# Mutating a nanobody against a bacterial GIY-YIG protein

The target was a bacterial GIY-YIG domain-containing protein, or possibly one domain of it.

Target sequence: MEEYRYFIYILSNQSRTVFYTGVTNDLTKRVNEHRNNLTKGFTSKYNIKDLLYYEIFRDINLAIAREKQIKGGSRKKKLELIESMNKDMEDLYLKCKKSDL

Starting nanobody (numbered sequentially, like the target): QVQLVESGGGLVQAGGSLRLSCAASRSILHGILVGWYRQAPGKQRELVADITRVGTTSYADSVKGRFTIARDNAKNTAYLQMNSLKPEDTAVYYCNALWFIFGPRELWGQGTQVTVSS

In silico complex, binder last:
């Protein structure tokens, strides 16, 4: 089921000073991996764990091209994308619980 | 509750045009992939077109050059412009939205009938 879905995503540290862009076919698993693996350096305030932005594709080639476009873009461009979805730059993984769904 | 409502279907002569609309009952802005599917009697539902949050589109080969998907996020609406319609396009057309909240989420409209007479 999730094999027909591809996600590009942007993660960030707590202070929002570092952005990490990736692509995956299982966003839940990948975010959990970052949160768990990055906690091995748990004393660092620069742990990149918070999900700030994502896009969904059915075509892996479009997803890969989009990831490259975002990685190659400026910090300002990444901020514009994030703010278009997530103005307050909140961790979407924690905030994704919606009772109205 | 978020709901999707399709409209714009009907009966049209071959070679004609129709524009389908898919209105969401509220703003669903977070990472939504919007798509149109169709299902003809006795056949499996098939993807016709989709459009990403940032406007990237893709189309089934059978409709390329004839159909155009668009979205208007201010109105929470997606559109499927269907030109050069053929009898083979006869089907119930469904709007679909995908997003991510504690895993992938999917919402379907109830469907709108398109009938193309020869």
């Amino acid at each position: 089921m999730e094999e027909y879905r591809y996600f590009i995503y942007i993660l960030s540290n707590q202070s929002r000073t570092v952005f990490y862009t990736g692509v995956t076919n299982d966003l839940t698993k990948r975010v959990n991996e970052h949160r768990n693996n990055l906690t091995k350096g748990f004393t660092s305030k620069y742990n990149i764990k918070d999900l700030l932005y994502y896009e969904i594709f059915r075509d892996i080639n479009l997803a890969i091209a989009r990831e490259k476009q975002i990685k190659g873009g400026s910090r300002k461009k990444k901020l514009e994308l994030i703010e278009s979805m997530n103005k307050d730059m909140e961790d979407l993984y924690l905030k994704c619980k919606k009772s109205d769904l | 509750q978020v709901q999707l409502v399709e409209s714009g279907g009907g009966l049209v002569q071959a070679g004609g045009s129709l524009r389908l609309s898919c209105a969401a009952s509220r703003s669903i802005l977070h990472g939504i992939l919007v798509g149109w599917y169709r299902q003809a009697p006795g056949k499996q539902r098939e993807l016709v077109a989709d459009i990403t949050r940032v406007g990237t589109t893709s189309y089934a080969d059978s409709v390329k050059g004839r159909f155009t998907i668009a979205r208007d996020n201010a109105k929470n609406t997606a559109y499927l412009q269907m030109n050069s319609l053929k009898p083979e396009d006869t089907a119930v057309y469904y709007c679909n939205a995908l997003w991510f909240i504690f895993g992938p989420r999917e919402l379907w409209g109830q469907g709108t009938q398109v009938t193309v007479s020869s």

All the structures and binding outcomes here were computed, and none was measured.

Round 1. The nanobody received isoleucine in place of Leu33 in CDR1 and proline in place of Leu98 in CDR3, which appeared to compromise predicted binding. Both leucines had rested against target Ile56 and Arg58, with Leu33 also reaching target Phe57 and Leu98 target Arg5. The variant could not be placed reliably on the target. Proline restricts the backbone and may have distorted CDR3, though its effect was not isolated. The starting design remained the running best.

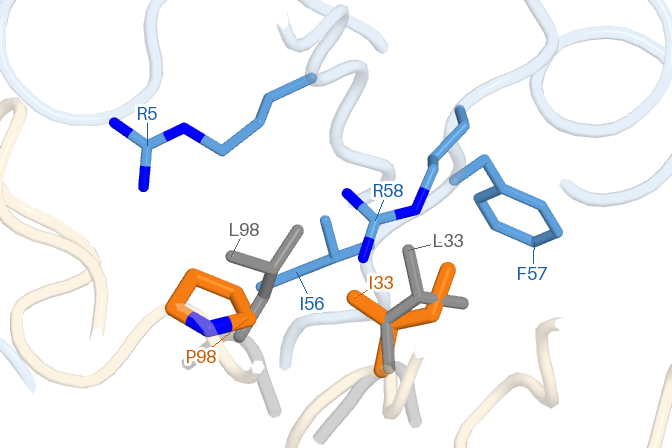
Isoleucine in place of Leu33 and proline in place of Leu98 near target Arg5, Ile56, Phe57 and Arg58, with old side chains gray, new ones orange and target residues blue. In every panel, a dashed line is a polar contact in that particular model; the description keeps to bonds found in a majority of the models.

Round 2. The variant with alanine in place of Leu33 and tryptophan in place of Phe100 outperformed the running best in predicted binding. In CDR3, Trp100 kept the phenylalanine's contacts with target Phe7, Leu27, Thr28 and Tyr54, including a backbone hydrogen bond to Tyr54. It also reached target Leu51 and Tyr93 and hydrogen-bonded to Thr28, suggesting that a larger ring with a polar NH suited this mostly hydrophobic patch. Ala33 touched only target Ile56, while binder Val34, Leu47 and Asp50 gained contacts with target Arg58 and binder Glu106 lost its salt bridge there. Either mutation could have helped, and both were carried forward.

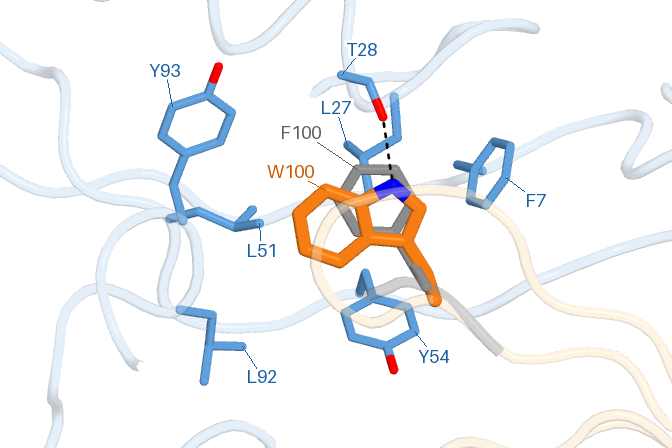
Tryptophan in place of Phe100 among target Phe7, Leu27, Thr28, Leu51, Tyr54 and Tyr93.

Round 3. With valine in place of Arg26 in CDR1 and histidine in place of Leu98, the binder was predicted to bind far more weakly than the running best. Arg26 had only grazed target Leu101, whereas Leu98 had lain against target Ile56 and Arg58. A polar ring may have fitted poorly there, but no dependable structure emerged to support the idea. Both mutations were dropped.

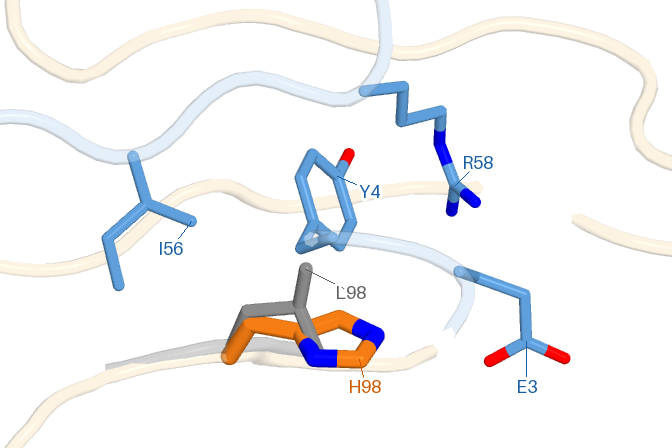
Histidine in place of Leu98 near target Glu3, Tyr4, Ile56 and Arg58.

Round 4. In the model, asparagine in place of Asp50 in CDR2 and tyrosine in place of Arg105 in CDR3 appeared to weaken binding. Asp50 had formed a salt bridge with target Arg58, and the uncharged asparagine offered only a hydrogen bond. Arg105 had merely brushed target Leu101, and the tyrosine found no lasting partner. The lost charge pair seemed the likelier cause, and the running best stood.

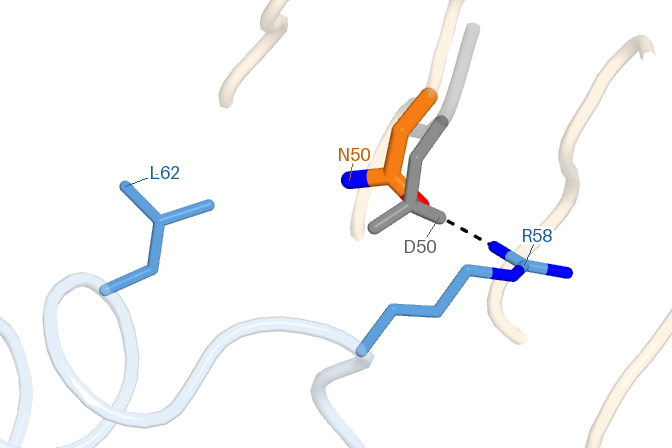
Asparagine in place of Asp50 beside target Arg58 and Leu62.

Round 5. Predicted binding with arginine in place of Gly103 and leucine in place of Pro104 surpassed that of the running best. Both original CDR3 residues had only skimmed target Thr28. Arg103 now formed a salt bridge with target Asp100, as did binder Arg105, and Leu104 settled against target Arg5 and Phe7. Binder Trp100 also reached target Cys96, and binder Phe102 gained a backbone hydrogen bond to target Thr28. Added nonpolar contact and complementary charge were both plausible contributors, and the pair was kept.

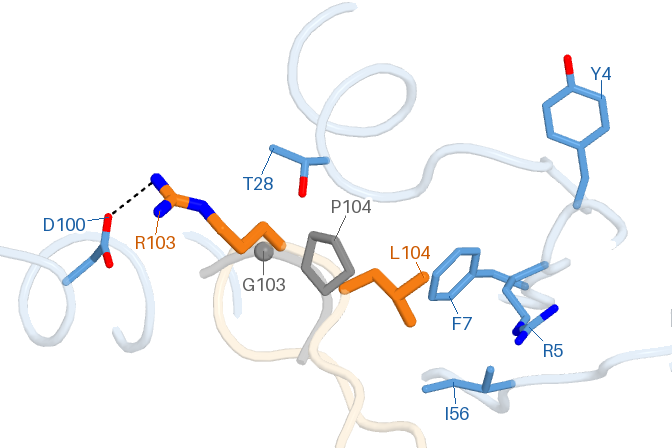
Arginine in place of Gly103 and leucine in place of Pro104 near target Arg5, Phe7, Thr28 and Asp100.

Round 6. A binder with glycine in place of Arg53 and tyrosine in place of Phe102 was predicted to bind about as strongly as the running best. Glycine gave up the CDR2 arginine's hydrogen bonds to target Tyr53 and Ser84 and its contacts with Glu55 and Met85. Tyr102 kept the phenylalanine's partners and added target Asp100. Either Arg53 contributed little or the two changes offset each other. Neither was retained.

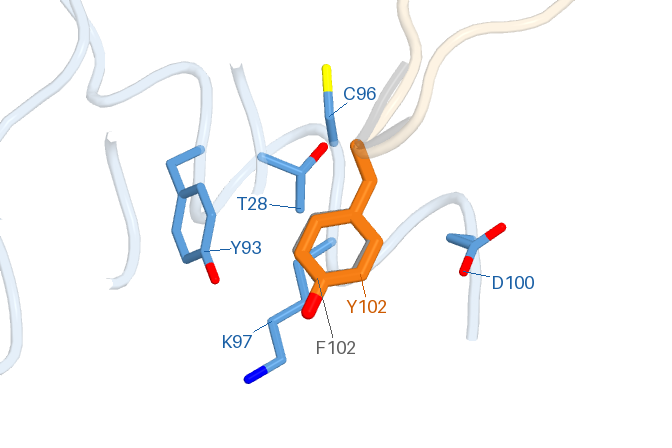
Tyrosine in place of Phe102 near target Thr28, Tyr93, Cys96, Lys97 and Asp100.

Round 7. Arginine in place of Gly35 in CDR1 and alanine in place of Asn96 in CDR3 appeared to compromise modelled binding severely. Gly35 had sat just within reach of target Arg58, to which Asn96 had hydrogen-bonded. Ala96 made no stable contact, and the nanobody shifted, with Arg35 meeting target Glu3 and Tyr4. Binder Val34 and Tyr37 also lost their hydrogen bonds to Arg58. A bulky positive side chain may have crowded and repelled that target arginine. The pair was discarded.

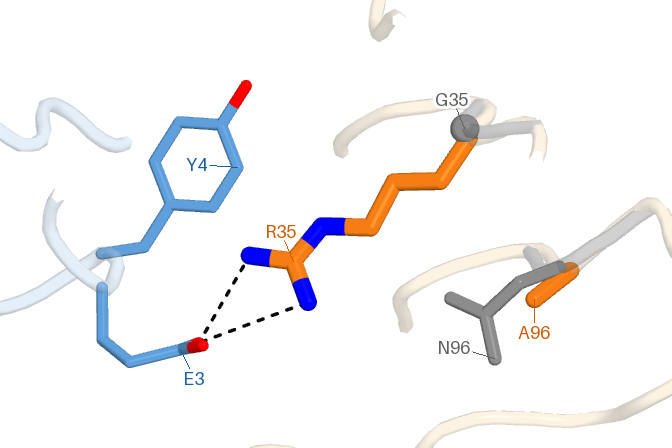
Arginine in place of Gly35 and alanine in place of Asn96 with target Glu3 and Tyr4, the old binder overlaid on the new pose.

Round 8. The variant with glutamate in place of Val34 in CDR1 and glutamine in place of Val54 in CDR2 paralleled the running best in predicted binding. Residue 34 held target Arg58 through its backbone, which probably explained why that bond survived a new side chain. Gln54 traded contact with target Glu55 for a hydrogen bond to target Tyr53, while binder Trp100 lost touch with target Tyr93. The running best was unchanged.

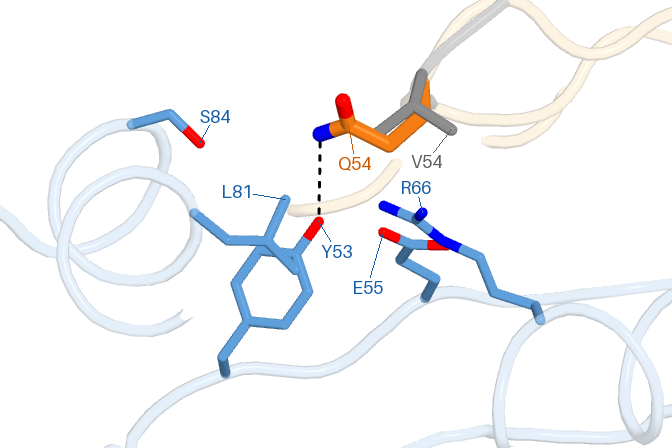
Glutamine in place of Val54 near target Tyr53, Glu55, Arg66, Leu81 and Ser84.

Round 9. Next came arginine in place of Ile101 and glycine in place of Phe102, and this binder was predicted to bind more strongly than the running best. Arg101 touched target Cys96, as isoleucine had. Gly102 kept the backbone hydrogen bond to target Thr28 but shed the ring's packing against Thr28, Tyr93, Cys96 and Lys97. The contacts did not explain the gain. Both CDR3 mutations were carried forward.

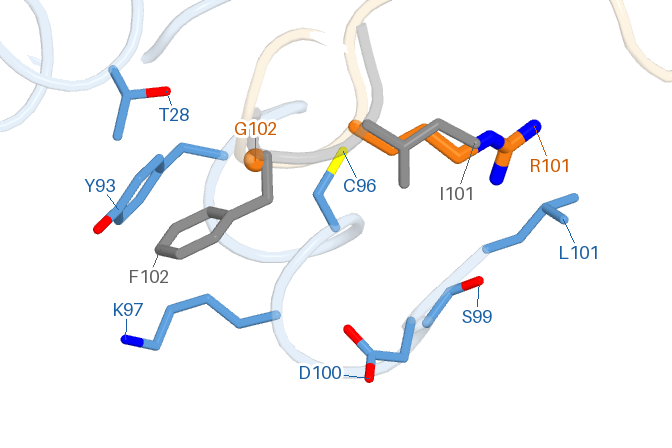
Arginine in place of Ile101 and glycine in place of Phe102 near target Thr28, Tyr93, Cys96 and Lys97.

Round 10. By the prediction, leucine in place of Gly35 and tyrosine in place of Asp50 appeared to weaken binding greatly. Both original residues had bordered target Arg58, and the model found no convincing arrangement for the variant. Tyrosine removed the charge behind Asp50's salt bridge, and the two larger side chains may have left the arginine too little room. Neither was kept.

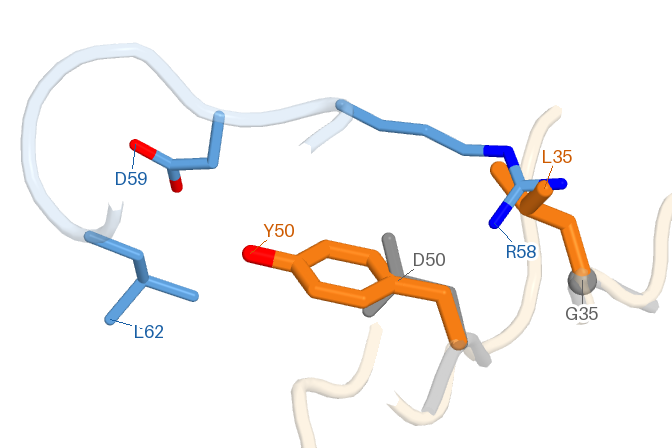
Leucine in place of Gly35 and tyrosine in place of Asp50 near target Arg58, Asp59 and Leu62, the variant overlaid on the earlier design's pose.

Round 11. With leucine in place of Ala33 and lysine in place of Arg101, computed binding matched the running best. Leu33 regained target Phe57 and Arg58, but binder Val34 and Asn96 lost their backbone hydrogen bonds to Arg58. Lys101 touched target Ser99 and Leu101 as well as Cys96. The tolerated return of leucine hinted that tryptophan had mattered more in round 2, without proving it. Ala33 and Arg101 stayed.

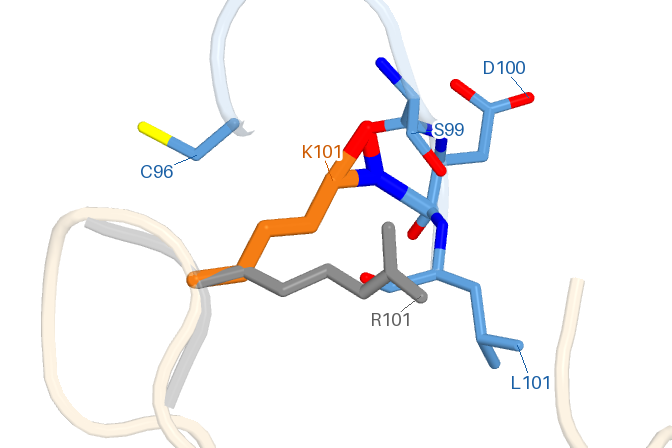
Lysine in place of Arg101 beside target Cys96, Ser99, Asp100 and Leu101.

Round 12. The binder carrying phenylalanine in place of Gly35 and isoleucine in place of Leu98 was expected to bind far more weakly than the running best. Phe35 pressed against target Arg58, which lost its salt bridge to binder Asp50 and its hydrogen bond to the Val34 backbone. Ile98 kept target Arg5 and Ile56 but no longer reached Arg58. Bulk at position 35 again seemed to separate the arginine from its partners, and both mutations were rejected.

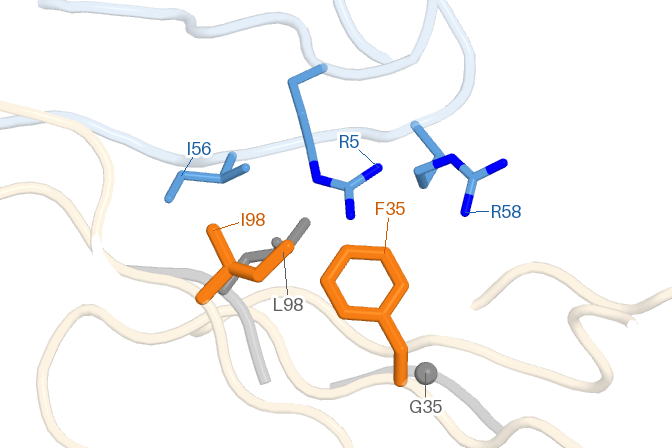
Phenylalanine in place of Gly35 and isoleucine in place of Leu98 near target Arg5, Ile56 and Arg58.

Round 13. Serine in place of Thr52 in CDR2 and alanine in place of Leu98 appeared neutral for predicted binding. Ser52 still met target Phe57. Ala98 retained only target Ile56, but new contacts may have compensated: binder Asp50 bonded to the backbone of target Arg58, binder Asn96 bonded to target Arg5, and binder Thr56 reached Phe57. A small side chain thus seemed acceptable at position 98, though the running best stood.

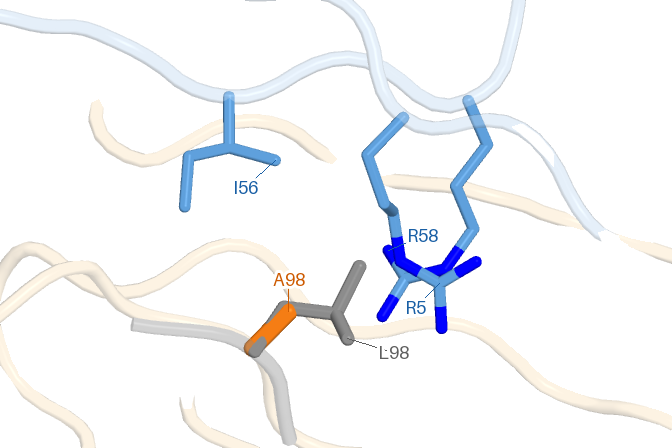
Alanine in place of Leu98 near target Arg5, Ile56 and Arg58.

Round 14. The variant with isoleucine in place of Val54 and lysine in place of Arg105 was on a par with the running best in modelled binding. Ile54 touched target Arg66 in addition to Glu55, while Lys105 did not maintain the salt bridge to target Asp100. That bridge, near the end of the target chain, may have been worth little. Neither mutation was adopted.

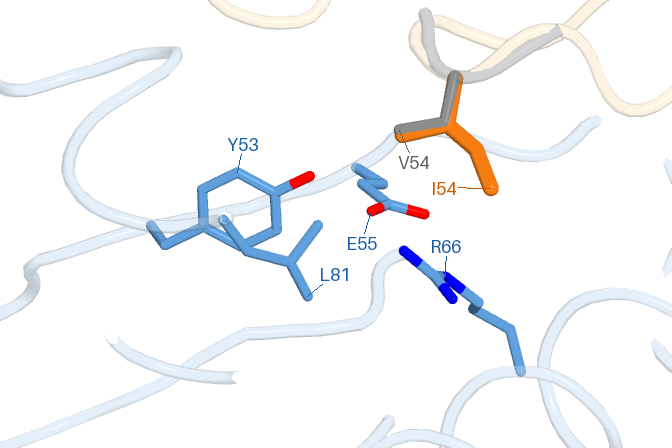
Isoleucine in place of Val54 near target Tyr53, Glu55, Arg66 and Leu81.

Round 15. Given tyrosine in place of Arg105 and glutamine in place of Glu106 in CDR3, the binder was predicted to bind about as strongly as the running best. The salt bridge to target Asp100 disappeared, the one to target Arg5 became a hydrogen bond, and binder His30 picked up target Met85. Tolerance of Tyr105 here, albeit in a later design, pointed further toward losing Asp50 as the problem in round 4. The pair was set aside.

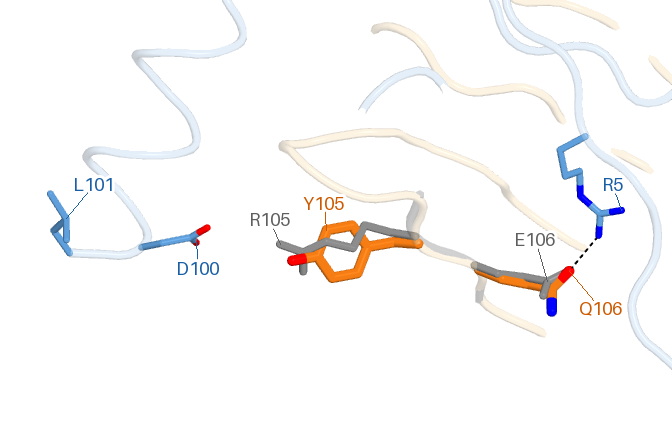
Tyrosine in place of Arg105 and glutamine in place of Glu106 near target Arg5, Asp100 and Leu101.

Round 16. In the calculation, glutamate in place of Thr52 and leucine in place of Val54 appeared to leave binding about the same. Glu52 still leaned on target Phe57, while Leu54 only brushed target Glu55 and nearby residues. Binder Arg105 lost its salt bridge to target Asp100. Both CDR2 positions again seemed permissive, and neither change went forward.

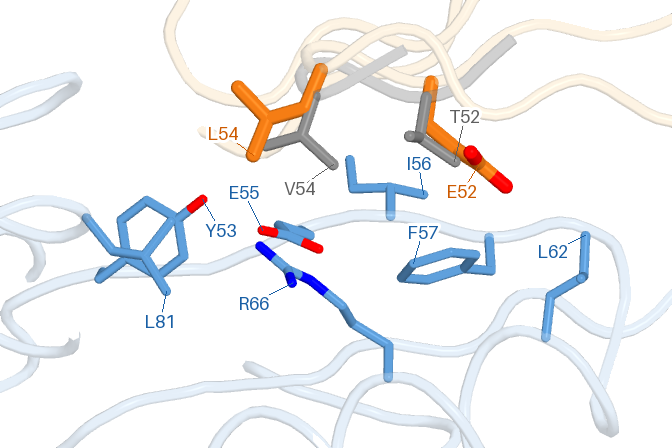
Glutamate in place of Thr52 and leucine in place of Val54 near target Tyr53, Glu55, Phe57, Arg66 and Leu81.

Round 17. Predicted binding with methionine in place of Ile28 and alanine in place of Gly35, both in CDR1, paralleled the running best. Neither residue at binder position 28 engaged the target consistently. Ala35 touched target Arg58, which lost hydrogen bonds to binder Tyr37 and the backbones of Val34 and Asn96. Those bonds apparently could be spared, and a methyl group seemed to fit where larger groups had not. The mutations were not kept.

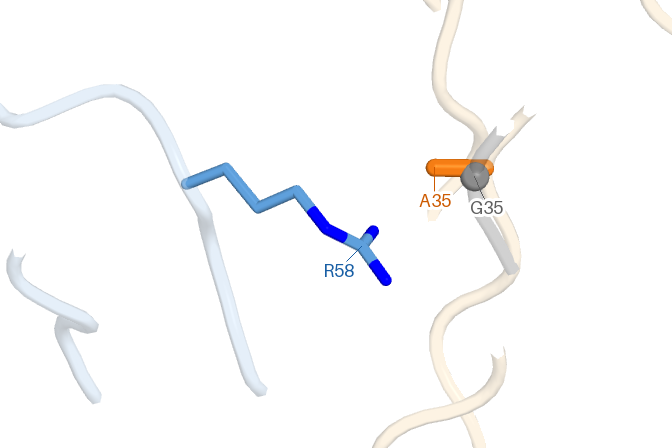
Alanine in place of Gly35 beside target Arg58.

The overall best was the design from round 9, with a confidently modelled interface and far better predicted binding than the start. It carried Ala33, Trp100, Arg101, Gly102, Arg103 and Leu104.

Final nanobody: QVQLVESGGGLVQAGGSLRLSCAASRSILHGIAVGWYRQAPGKQRELVADITRVGTTSYADSVKGRFTIARDNAKNTAYLQMNSLKPEDTAVYYCNALWWRGRLRELWGQGTQVTVSS

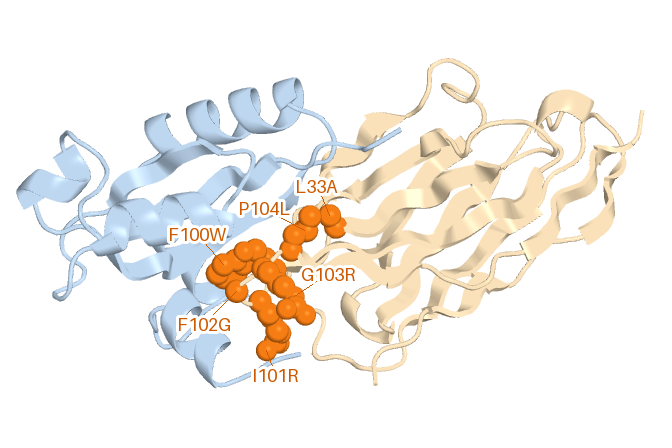
The final complex, with the target pale blue, the binder pale orange and side chains that differ from the start as orange spheres.

The predictions favored a binder anchored in two places, although paired mutations left individual credit uncertain. One was the hydrophobic patch around target Phe7, Leu27, Leu51, Tyr54 and Tyr93. The best design filled it with a large aromatic, binder Trp100, and set nonpolar Leu104 against target Arg5 and Phe7. Nearby, binder position 101 accepted arginine or lysine, and position 102 needed no side chain to bond to target Thr28.

The other anchor was target Arg58, where the predictions favored a negative charge at binder position 50 and glycine or alanine at 35. Every variant that replaced Asp50 or put a large residue at 35 fared worse, making these the clearest changes to avoid. At binder position 98, against target Ile56, leucine and alanine were acceptable, while proline, histidine and isoleucine appeared only in pairs with weaker predicted binding.

The model was more forgiving at binder positions 34, 52, 54, 105 and 106, and extra contacts alone did not reliably improve a design. What it favored was a well-filled hydrophobic patch, together with room and an acidic partner for target Arg58.